# Reshaping a nanobody against a Paenibacillus DinB family protein

The surface this nanobody covered, on a DinB family protein from Paenibacillus, combined helices bearing histidines and aromatic side chains with loops rich in proline and tryptophan.

Target sequence: MKKTIISQMLSSLNMLQDAIHNCPNELWDHQEHENKYWHIVYHALFFTHLYLGPNANEFPKWKKARNEYQFMGPVPWPPHHTPKIDEKYSKEDLNEYLELIRQEVPIRINQDDLDANSGFDWLPFSRMELHLHSIRHIQHHTGQLIERLRNFGIKRNRWIIN

Starting nanobody: QVQLVESGGGLVQAGDSLRVSCAGSGFKFRGYYLGWFRQAPGKEREFVASITPSGETYYADSVRGRFTISRDNAESMMYLQMNSLKPEDTAVYYCAAEWSLIDGGGPRGYKQYWGQGTQVTVSS

A model of the two together, with the target as the first chain:
Amino acid sequence: MKKTIISQMLSSLNMLQDAIHNCPNELWDHQEHENKYWHIVYHALFFTHLYLGPNANEFPKWKKARNEYQFMGPVPWPPHHTPKIDEKYSKEDLNEYLELIRQEVPIRINQDDLDANSGFDWLPFSRMELHLHSIRHIQHHTGQLIERLRNFGIKRNRWIIN
Amino acid sequence: QVQLVESGGGLVQAGDSLRVSCAGSGFKFRGYYLGWFRQAPGKEREFVASITPSGETYYADSVRGRFTISRDNAESMMYLQMNSLKPEDTAVYYCAAEWSLIDGGGPRGYKQYWGQGTQVTVSS
């Protein structure tokens, strides 16, 4: 089971990495949508990184993490202010973050007790379901990015089996 | 287990000041959004004030300039200083907390952890 989860999570991260690589510079920071391309990439990486850890309280944030940048909309706490998302992350920054996460995937999942509680109060299920949830989350946002690439005329993203 | 306990409520006269407190246990305040809410008899619970993990503060229009929220992460305490109290401030005051790393797509926003409430009564 752990080997299967690792395989699918790494495949999902590789598809996200292709979306970073294939994005033209003019689309990366383009203000057509509320959430910029790079911002969706960061959001997906942040939560993948978070869910590899044992719980929210002991999360070792990425050294380049910025306050509230993980939110793609109003903060889910009243009065639901809009985060100040100003300075972009470069492709190099986010590829660096992805590689950090990639290296952690086999280490963290091999150490996991898949039958234990997720460690996140808002995710009331096992660590096994947490990792399936995380894979789904990566693929959900990668799909958003691929659709933007296709609308820009770019069709070279790959489906990665493993 | 996560617990929040309010204290400092009571009966005061219009124009008085009062400070209510919220003590947290079973978790570290540092990573949480914190807030005060109130419920008057026969009304829905309403937002009063909130404070982010980084210390930014937000207030309902009805209390702006009169109320001040603050936090002490080291002592796991949150405070609401209420000045120039009015009879319409009479309510049960609740403290609440939500973890700041929650993915923003869920319906479990500000309702994650709640105290039992403390009564504040402002007589004219």
């Amino acid at each position: 089971m752990k080997k299967t989860i690792i395989s699918q999570m790494l495949s999902s991260l590789n598809m996200l990495q292709d979306a970073i690589h294939n994005c033209p510079n003019e689309l990366w920071d383009h203000q057509e949508h509320e959430n910029k391309y790079w911002h969706i990439v960061y959001h997906a990486l942040f939560f993948t990184h978070l869910y590899l850890g044992p719980n929210a309280n002991e999360f070792p944030k990425w050294k380049k993490a910025r306050n509230e940048y993980q939110f793609m909309g109003p903060v889910p706490w009243p009065p639901h202010h809009t985060p100040k998302i100003d300075e972009k992350y470069s492709k190099e920054d986010l590829n660096e973050y992805l590689e950090l996460i990639r290296q952690e995937v086999p280490i963290r999942i091999n150490q996991d007790d898949l039958d234990a509680n997720s460690g996140f109060d808002w995710l009331p299920f096992s660590r096994m379901e947490l990792h399936l949830h995380s894979i789904r989350h990566i693929q959900h946002h990668t799909g958003q990015l691929i659709e933007r690439l296709r609308n820009f005329g770019i069709k070279r993203n790959r489906w990665i089996i493993n | 287990q996560v617990q929040l306990v309010e204290s400092g409520g009571g009966l005061v006269q219009a124009g008085d000041s009062l400070r209510v407190s919220c003590a947290g246990s079973g978790f570290k305040f540092r990573g949480y959004y914190l807030g005060w809410f109130r419920q008057a008899p026969g009304k829905e619970r309403e937002f009063v004030a909130s404070i982010t993990p980084s210390g930014e503060t937000y207030y309902a229009d009805s209390v702006r300039g009169r109320f001040t929220i603050s936090r002490d992460n080291a002592e796991s305490m949150m405070y609401l200083q209420m000045n120039s109290l009015k009879p319409e401030d009479t309510a049960v005051y609740y403290c609440a907390a939500e973890w700041s790393l929650i993915d923003g797509g869920g319906p479990r926003g500000y309702k994650q952890y709640w105290g039992q409430g403390t009564q504040v009564t402002v007589s004219s």

Every structure and outcome here was computed, and none was measured. Numbering runs sequentially along each chain, without an antibody scheme. Each round made swaps in the template, the best nanobody so far, and was compared with it.

## Round 1: A96W/R108V/Y110I

A96W/R108V/Y110I was flagged as a possible loss of predicted affinity. In the binder's CDR3, Ala96 had rested against target Trp77, Tyr110 had grazed target Pro76, and Arg108 had no consistent partner. The variant could not be placed reliably, leaving the cause open.

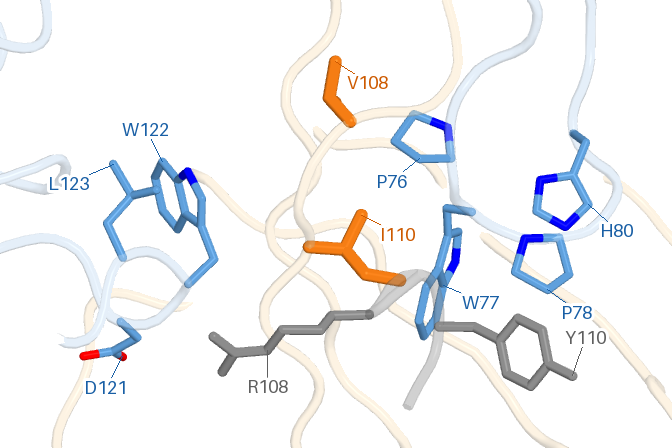
Y110I and R108V overlaid on the earlier pose near target Pro76, Trp77 and Trp122, with old side chains gray, new ones orange and target residues blue. These views use one predicted model apiece and draw its polar contacts as dashes; a bond that most other predictions lack is treated as absent in the text.

## Round 2: Y110I

With Y110I alone, the modelled interface was plausibly as stable as before. Tyrosine's faint contact with target Pro76 may have mattered little, though the variant's pose was uncertain. The template stayed.

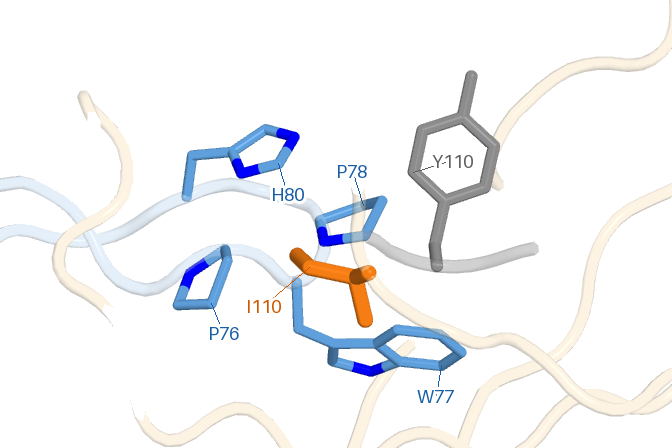
Y110I overlaid on the earlier pose beside target Pro76 and His80.

## Round 3: A96H/E98M/Y113R

A96H/E98M/Y113R gave looser predicted binding than the template. Binder Ala96 and Glu98 had both touched target Trp77, while Tyr113, also in CDR3, had hydrogen-bonded to target Asp121. No trustworthy pose emerged to show which swap was responsible.

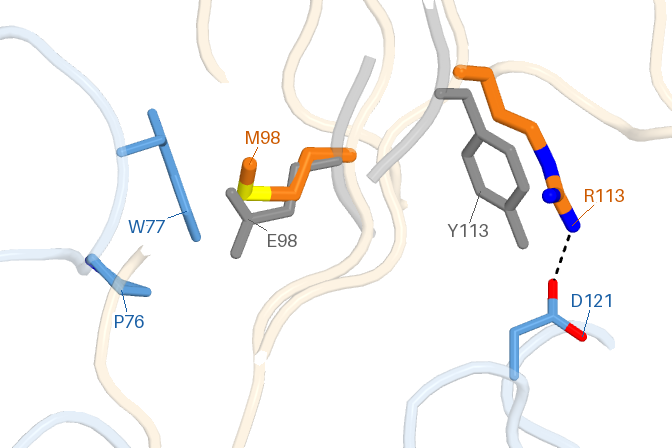
E98M and Y113R with target Pro76, Trp77 and Asp121.

## Round 4: I102V/R108V/Y113F

For I102V/R108V/Y113F, the computed verdict was impaired binding. Binder Ile102 had only brushed target Phe47, Phe71 and Pro76. Phenylalanine at 113 lacked the hydroxyl to bond with target Asp121, a possible cost, but the pose was again unresolved.

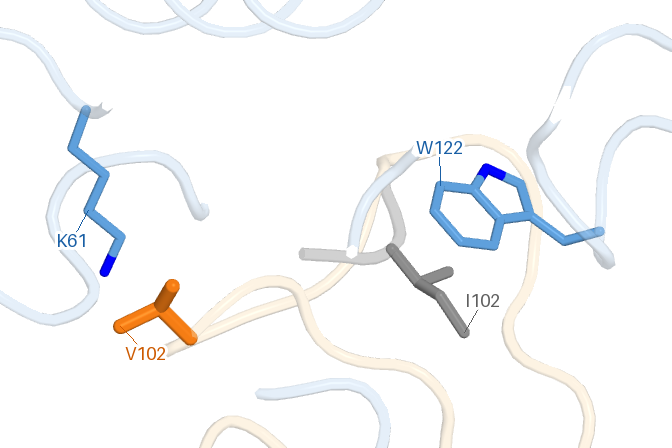
I102V overlaid on the earlier pose with target Lys61 and Trp122.

## Round 5: E98L

E98L was flagged for a large gain in predicted affinity. The binder's glutamate had lain against target Trp77, and leucine touched both that ring and Pro76. A hydrocarbon side chain probably suited these nonpolar neighbors better than a charge, which is costly to shield from water. Binder Trp99 also picked up target Leu50 and Phe120. This became the template.

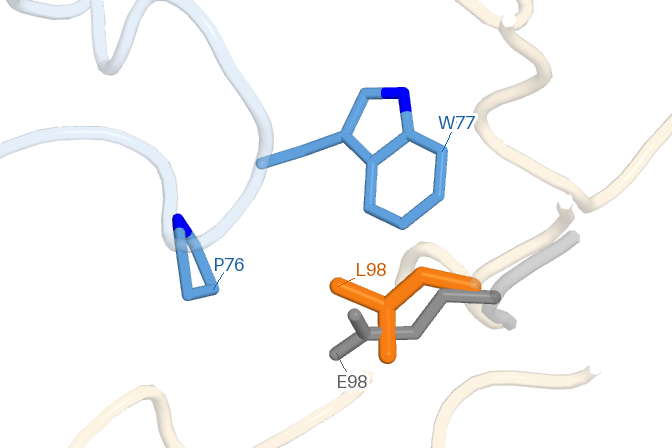
E98L beside target Pro76 and Trp77.

## Round 6: G105E/G109N/Q112P

After G105E/G109N/Q112P, the modelled interface was plausibly more stable. Within CDR3, Glu105 made light contact with target His43, Met72 and His141, where glycine had no regular partner. Asn109 firmed up a faint contact with target Trp122, and Pro112 kept glutamine's contact with Trp77. Binder Trp99 lost the contacts it had just gained.

Replacing glycines and adding proline may have stiffened the loop, but no swap could be credited alone. All three were carried forward.

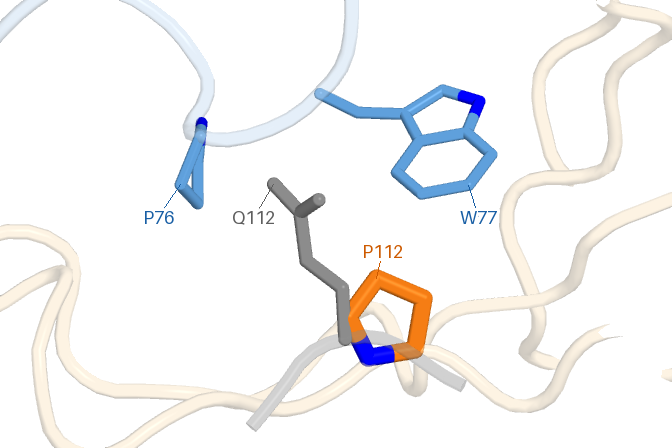
Q112P beside target Pro76 and Trp77.

## Round 7: Y33S/L101Y/N109T

Y33S/L101Y/N109T produced far looser predicted binding. The binder's Tyr33, in CDR1, had hydrogen-bonded to target Glu68 and lain against Phe71, Val75 and Trp77. Binder Leu101 had nestled among target Phe46, Leu50, Phe59 and Lys61, and Asn109 against Trp122. Losing a ring or crowding a hydrophobic site could each have hurt, but there was no dependable pose to check.

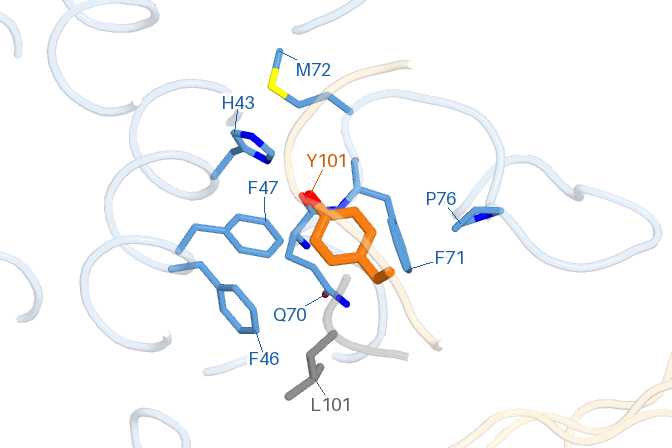
L101Y overlaid on the earlier pose near target Phe46, Phe47 and Phe71.

## Round 8: W99N

With W99N, the computed verdict was improved binding. The CDR3 tryptophan had touched target Ala56 and Trp122, whereas asparagine kept only Trp122. Binder Leu101 now reached both, suggesting that the smaller neighbor gave it room. Binder Leu98 also settled against target Pro76, while Ile102 left it. The swap joined the template.

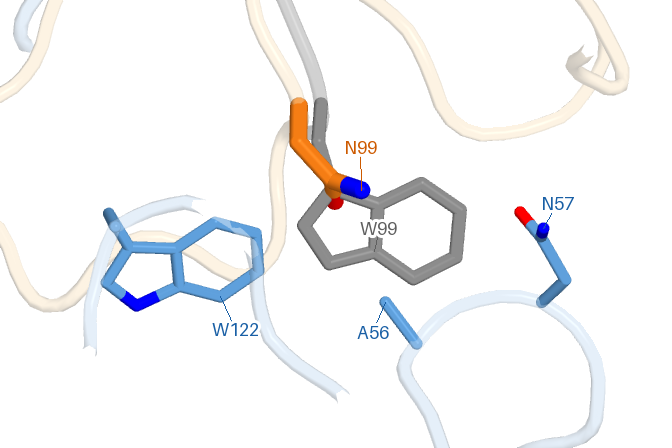
W99N with target Ala56, Asn57 and Trp122.

## Round 9: N99Y

N99Y was flagged as a possible drop in predicted affinity. Tyrosine kept asparagine's contact with target Trp122, touched Ala56 and hydrogen-bonded to its backbone. However, binder Leu101 lost both residues and met target Lys61 instead. Like tryptophan, this ring seemed to take space that leucine used better, so Asn99 stayed.

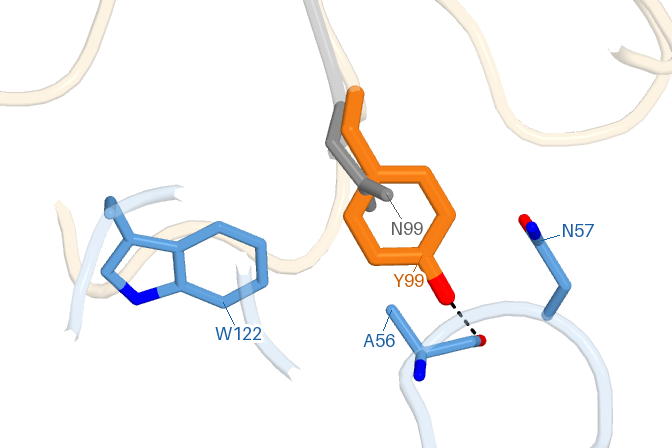
N99Y with target Ala56, Asn57 and Trp122.

## Round 10: A96F/L98S/Y113F

A96F/L98S/Y113F left the modelled interface much less stable. Binder Phe96 reached target Pro78 as well as Trp77, but Ser98 lost Pro76, and Phe113 touched Asp121 without the hydrogen bond. In CDR1, Tyr33 lost target Phe71 and Val75, and Leu34 lost its backbone bond to Trp77. New contacts elsewhere, including binder Lys28 with target Asn57, apparently did not offset the disturbed fit around Trp77.

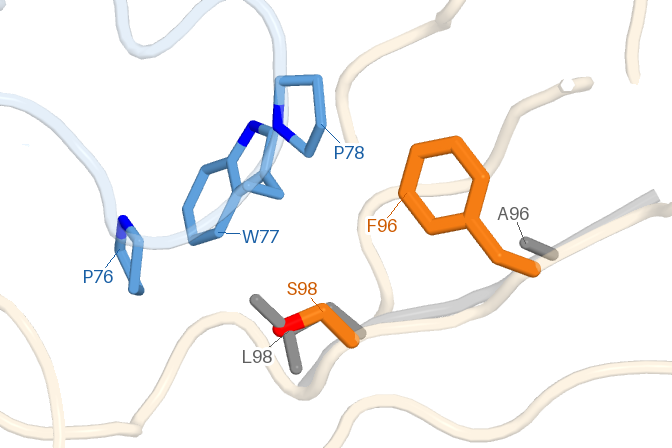
L98S and A96F with target Pro76, Trp77 and Pro78.

## Round 11: L34M/Y58N/D103Y

L34M/Y58N/D103Y yielded far weaker predicted binding. Binder Met34 preserved the backbone bond to target Trp77. In CDR2, Asn58 kept tyrosine's contact with target Pro79 but lost His81. In CDR3, Tyr103 retained aspartate's contact with target Phe47 and hydrogen bond to His137, adding His43, while Leu101 lost Trp122. Removing the ring at 58 or the charge at 103 could have contributed.

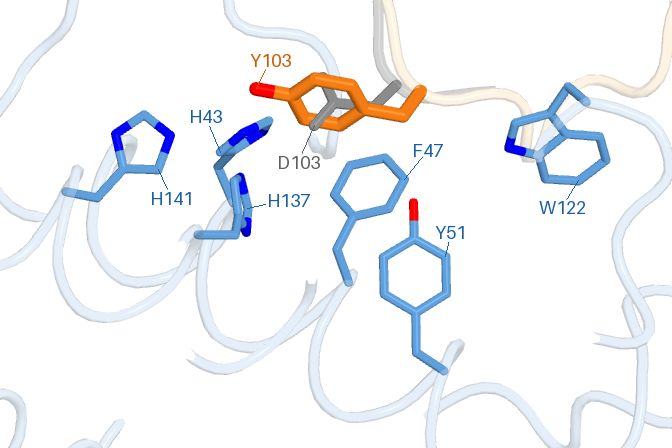
D103Y among target His43, Phe47, His137 and His141.

## Round 12: E105D

For E105D, the computed verdict was essentially unchanged binding. The binder's glutamate had leaned on target Met72, while the shorter aspartate hydrogen-bonded to His43 and His141. The trade appeared roughly even, perhaps because such bonds only replace bonds to water. Glu105 remained.

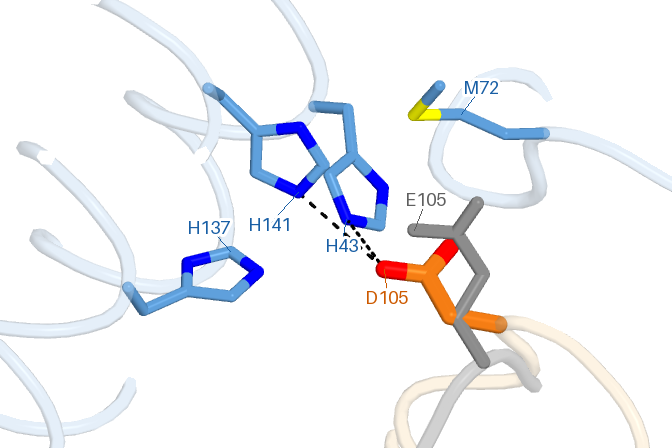
E105D with target His43, Met72 and His141.

## Round 13: L101G/D103K/E105D

L101G/D103K/E105D was flagged for a large loss of predicted affinity. Binder Leu101 had filled the space among target Phe46, Leu50, Ala56, Phe59 and Trp122, which glycine hardly engaged. Lys103 touched target Phe47 and His137 without the hydrogen bond, and Asp105 had no lasting contact. Since E105D alone had been neutral, the emptied site and reversed charge were likelier causes.

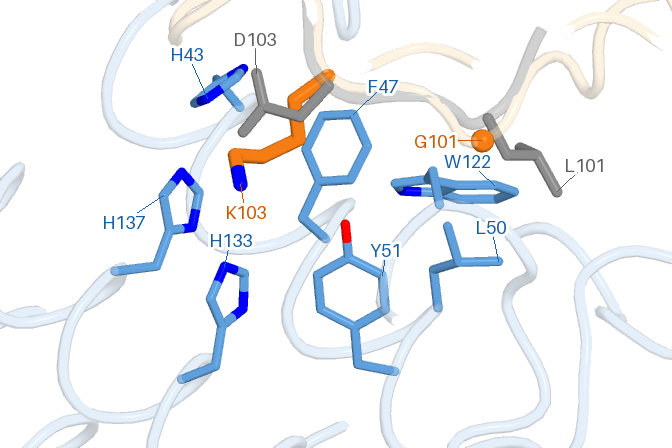
L101G and D103K with target Phe47, Leu50, Trp122 and His137.

## Round 14: Y110M

After Y110M, the modelled interface was plausibly just as stable. Methionine touched target Pro76 as tyrosine had, suggesting, like round 2, that this binder position needed no ring. The template kept Tyr110.

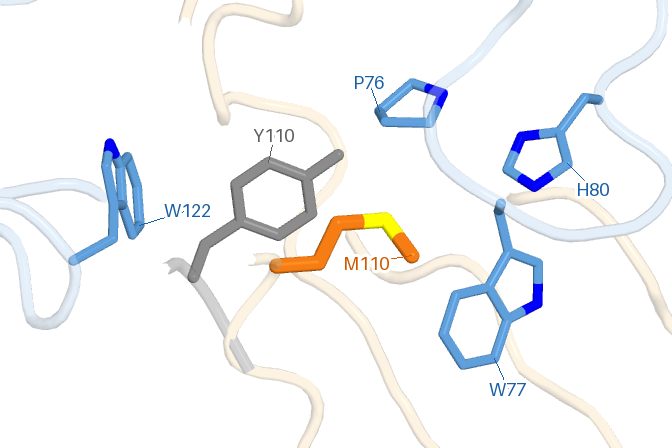
Y110M near target Pro76, Trp77 and His80.

## Round 15: L34Y/T52N/E105I

L34Y/T52N/E105I resulted in looser predicted binding. Binder Tyr34 kept the backbone bond to target Trp77. In CDR2, Asn52 still grazed target Glu68 but lost threonine's faint touch on His81. Binder Ile105 added target His43 to Met72, and Lys28 reached Asn57. These small shifts did not explain the decline.

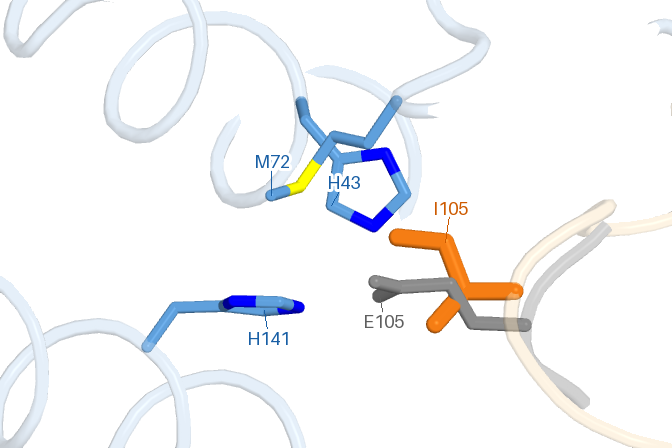
E105I with target His43, Met72 and His141.

## What this target wants

The best design was the template from round 8, carrying E98L/W99N/G105E/G109N/Q112P. It had a confidently modelled interface and far better predicted binding than the start.

Final nanobody: QVQLVESGGGLVQAGDSLRVSCAGSGFKFRGYYLGWFRQAPGKEREFVASITPSGETYYADSVRGRFTISRDNAESMMYLQMNSLKPEDTAVYYCAALNSLIDGEGPRNYKPYWGQGTQVTVSS

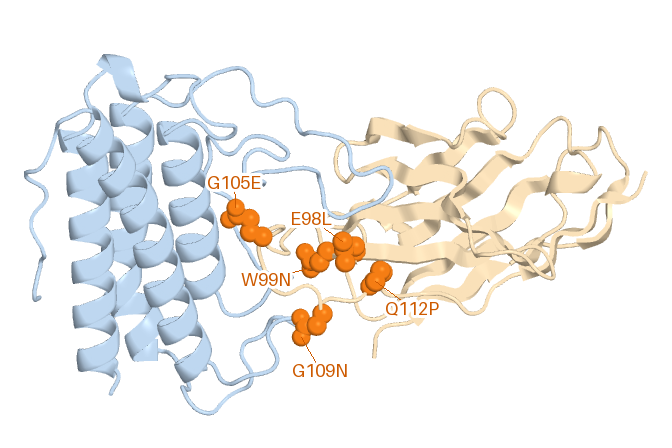
The final complex, with the target pale blue, the binder pale orange and changed side chains as orange spheres.

The predictions favored a largely nonpolar cradle for the target's Pro76–Pro79 loop, built from binder Tyr33, Ala96, Leu98, Pro112, Tyr58 and framework Phe37 and Phe47. Leucine in place of glutamate at 98 was the clearest single gain. They also favored a modest side chain at 99, apparently letting Leu101 fill the hydrophobic site between target Phe46 and Trp122.

The favored designs kept hydrogen bonds from binder Tyr33 to target Glu68, Asp103 to His137 and Tyr113 to Asp121, though none was tested in isolation. Position 105 accepted either acid, and 110 tolerated methionine.

The predictions argued against large rings at binder position 99. More tentatively, since these swaps came only in combinations, they disfavored enlarging Ala96, shrinking Tyr33, Tyr58 or Leu98, and replacing Leu101, Asp103 or Tyr113.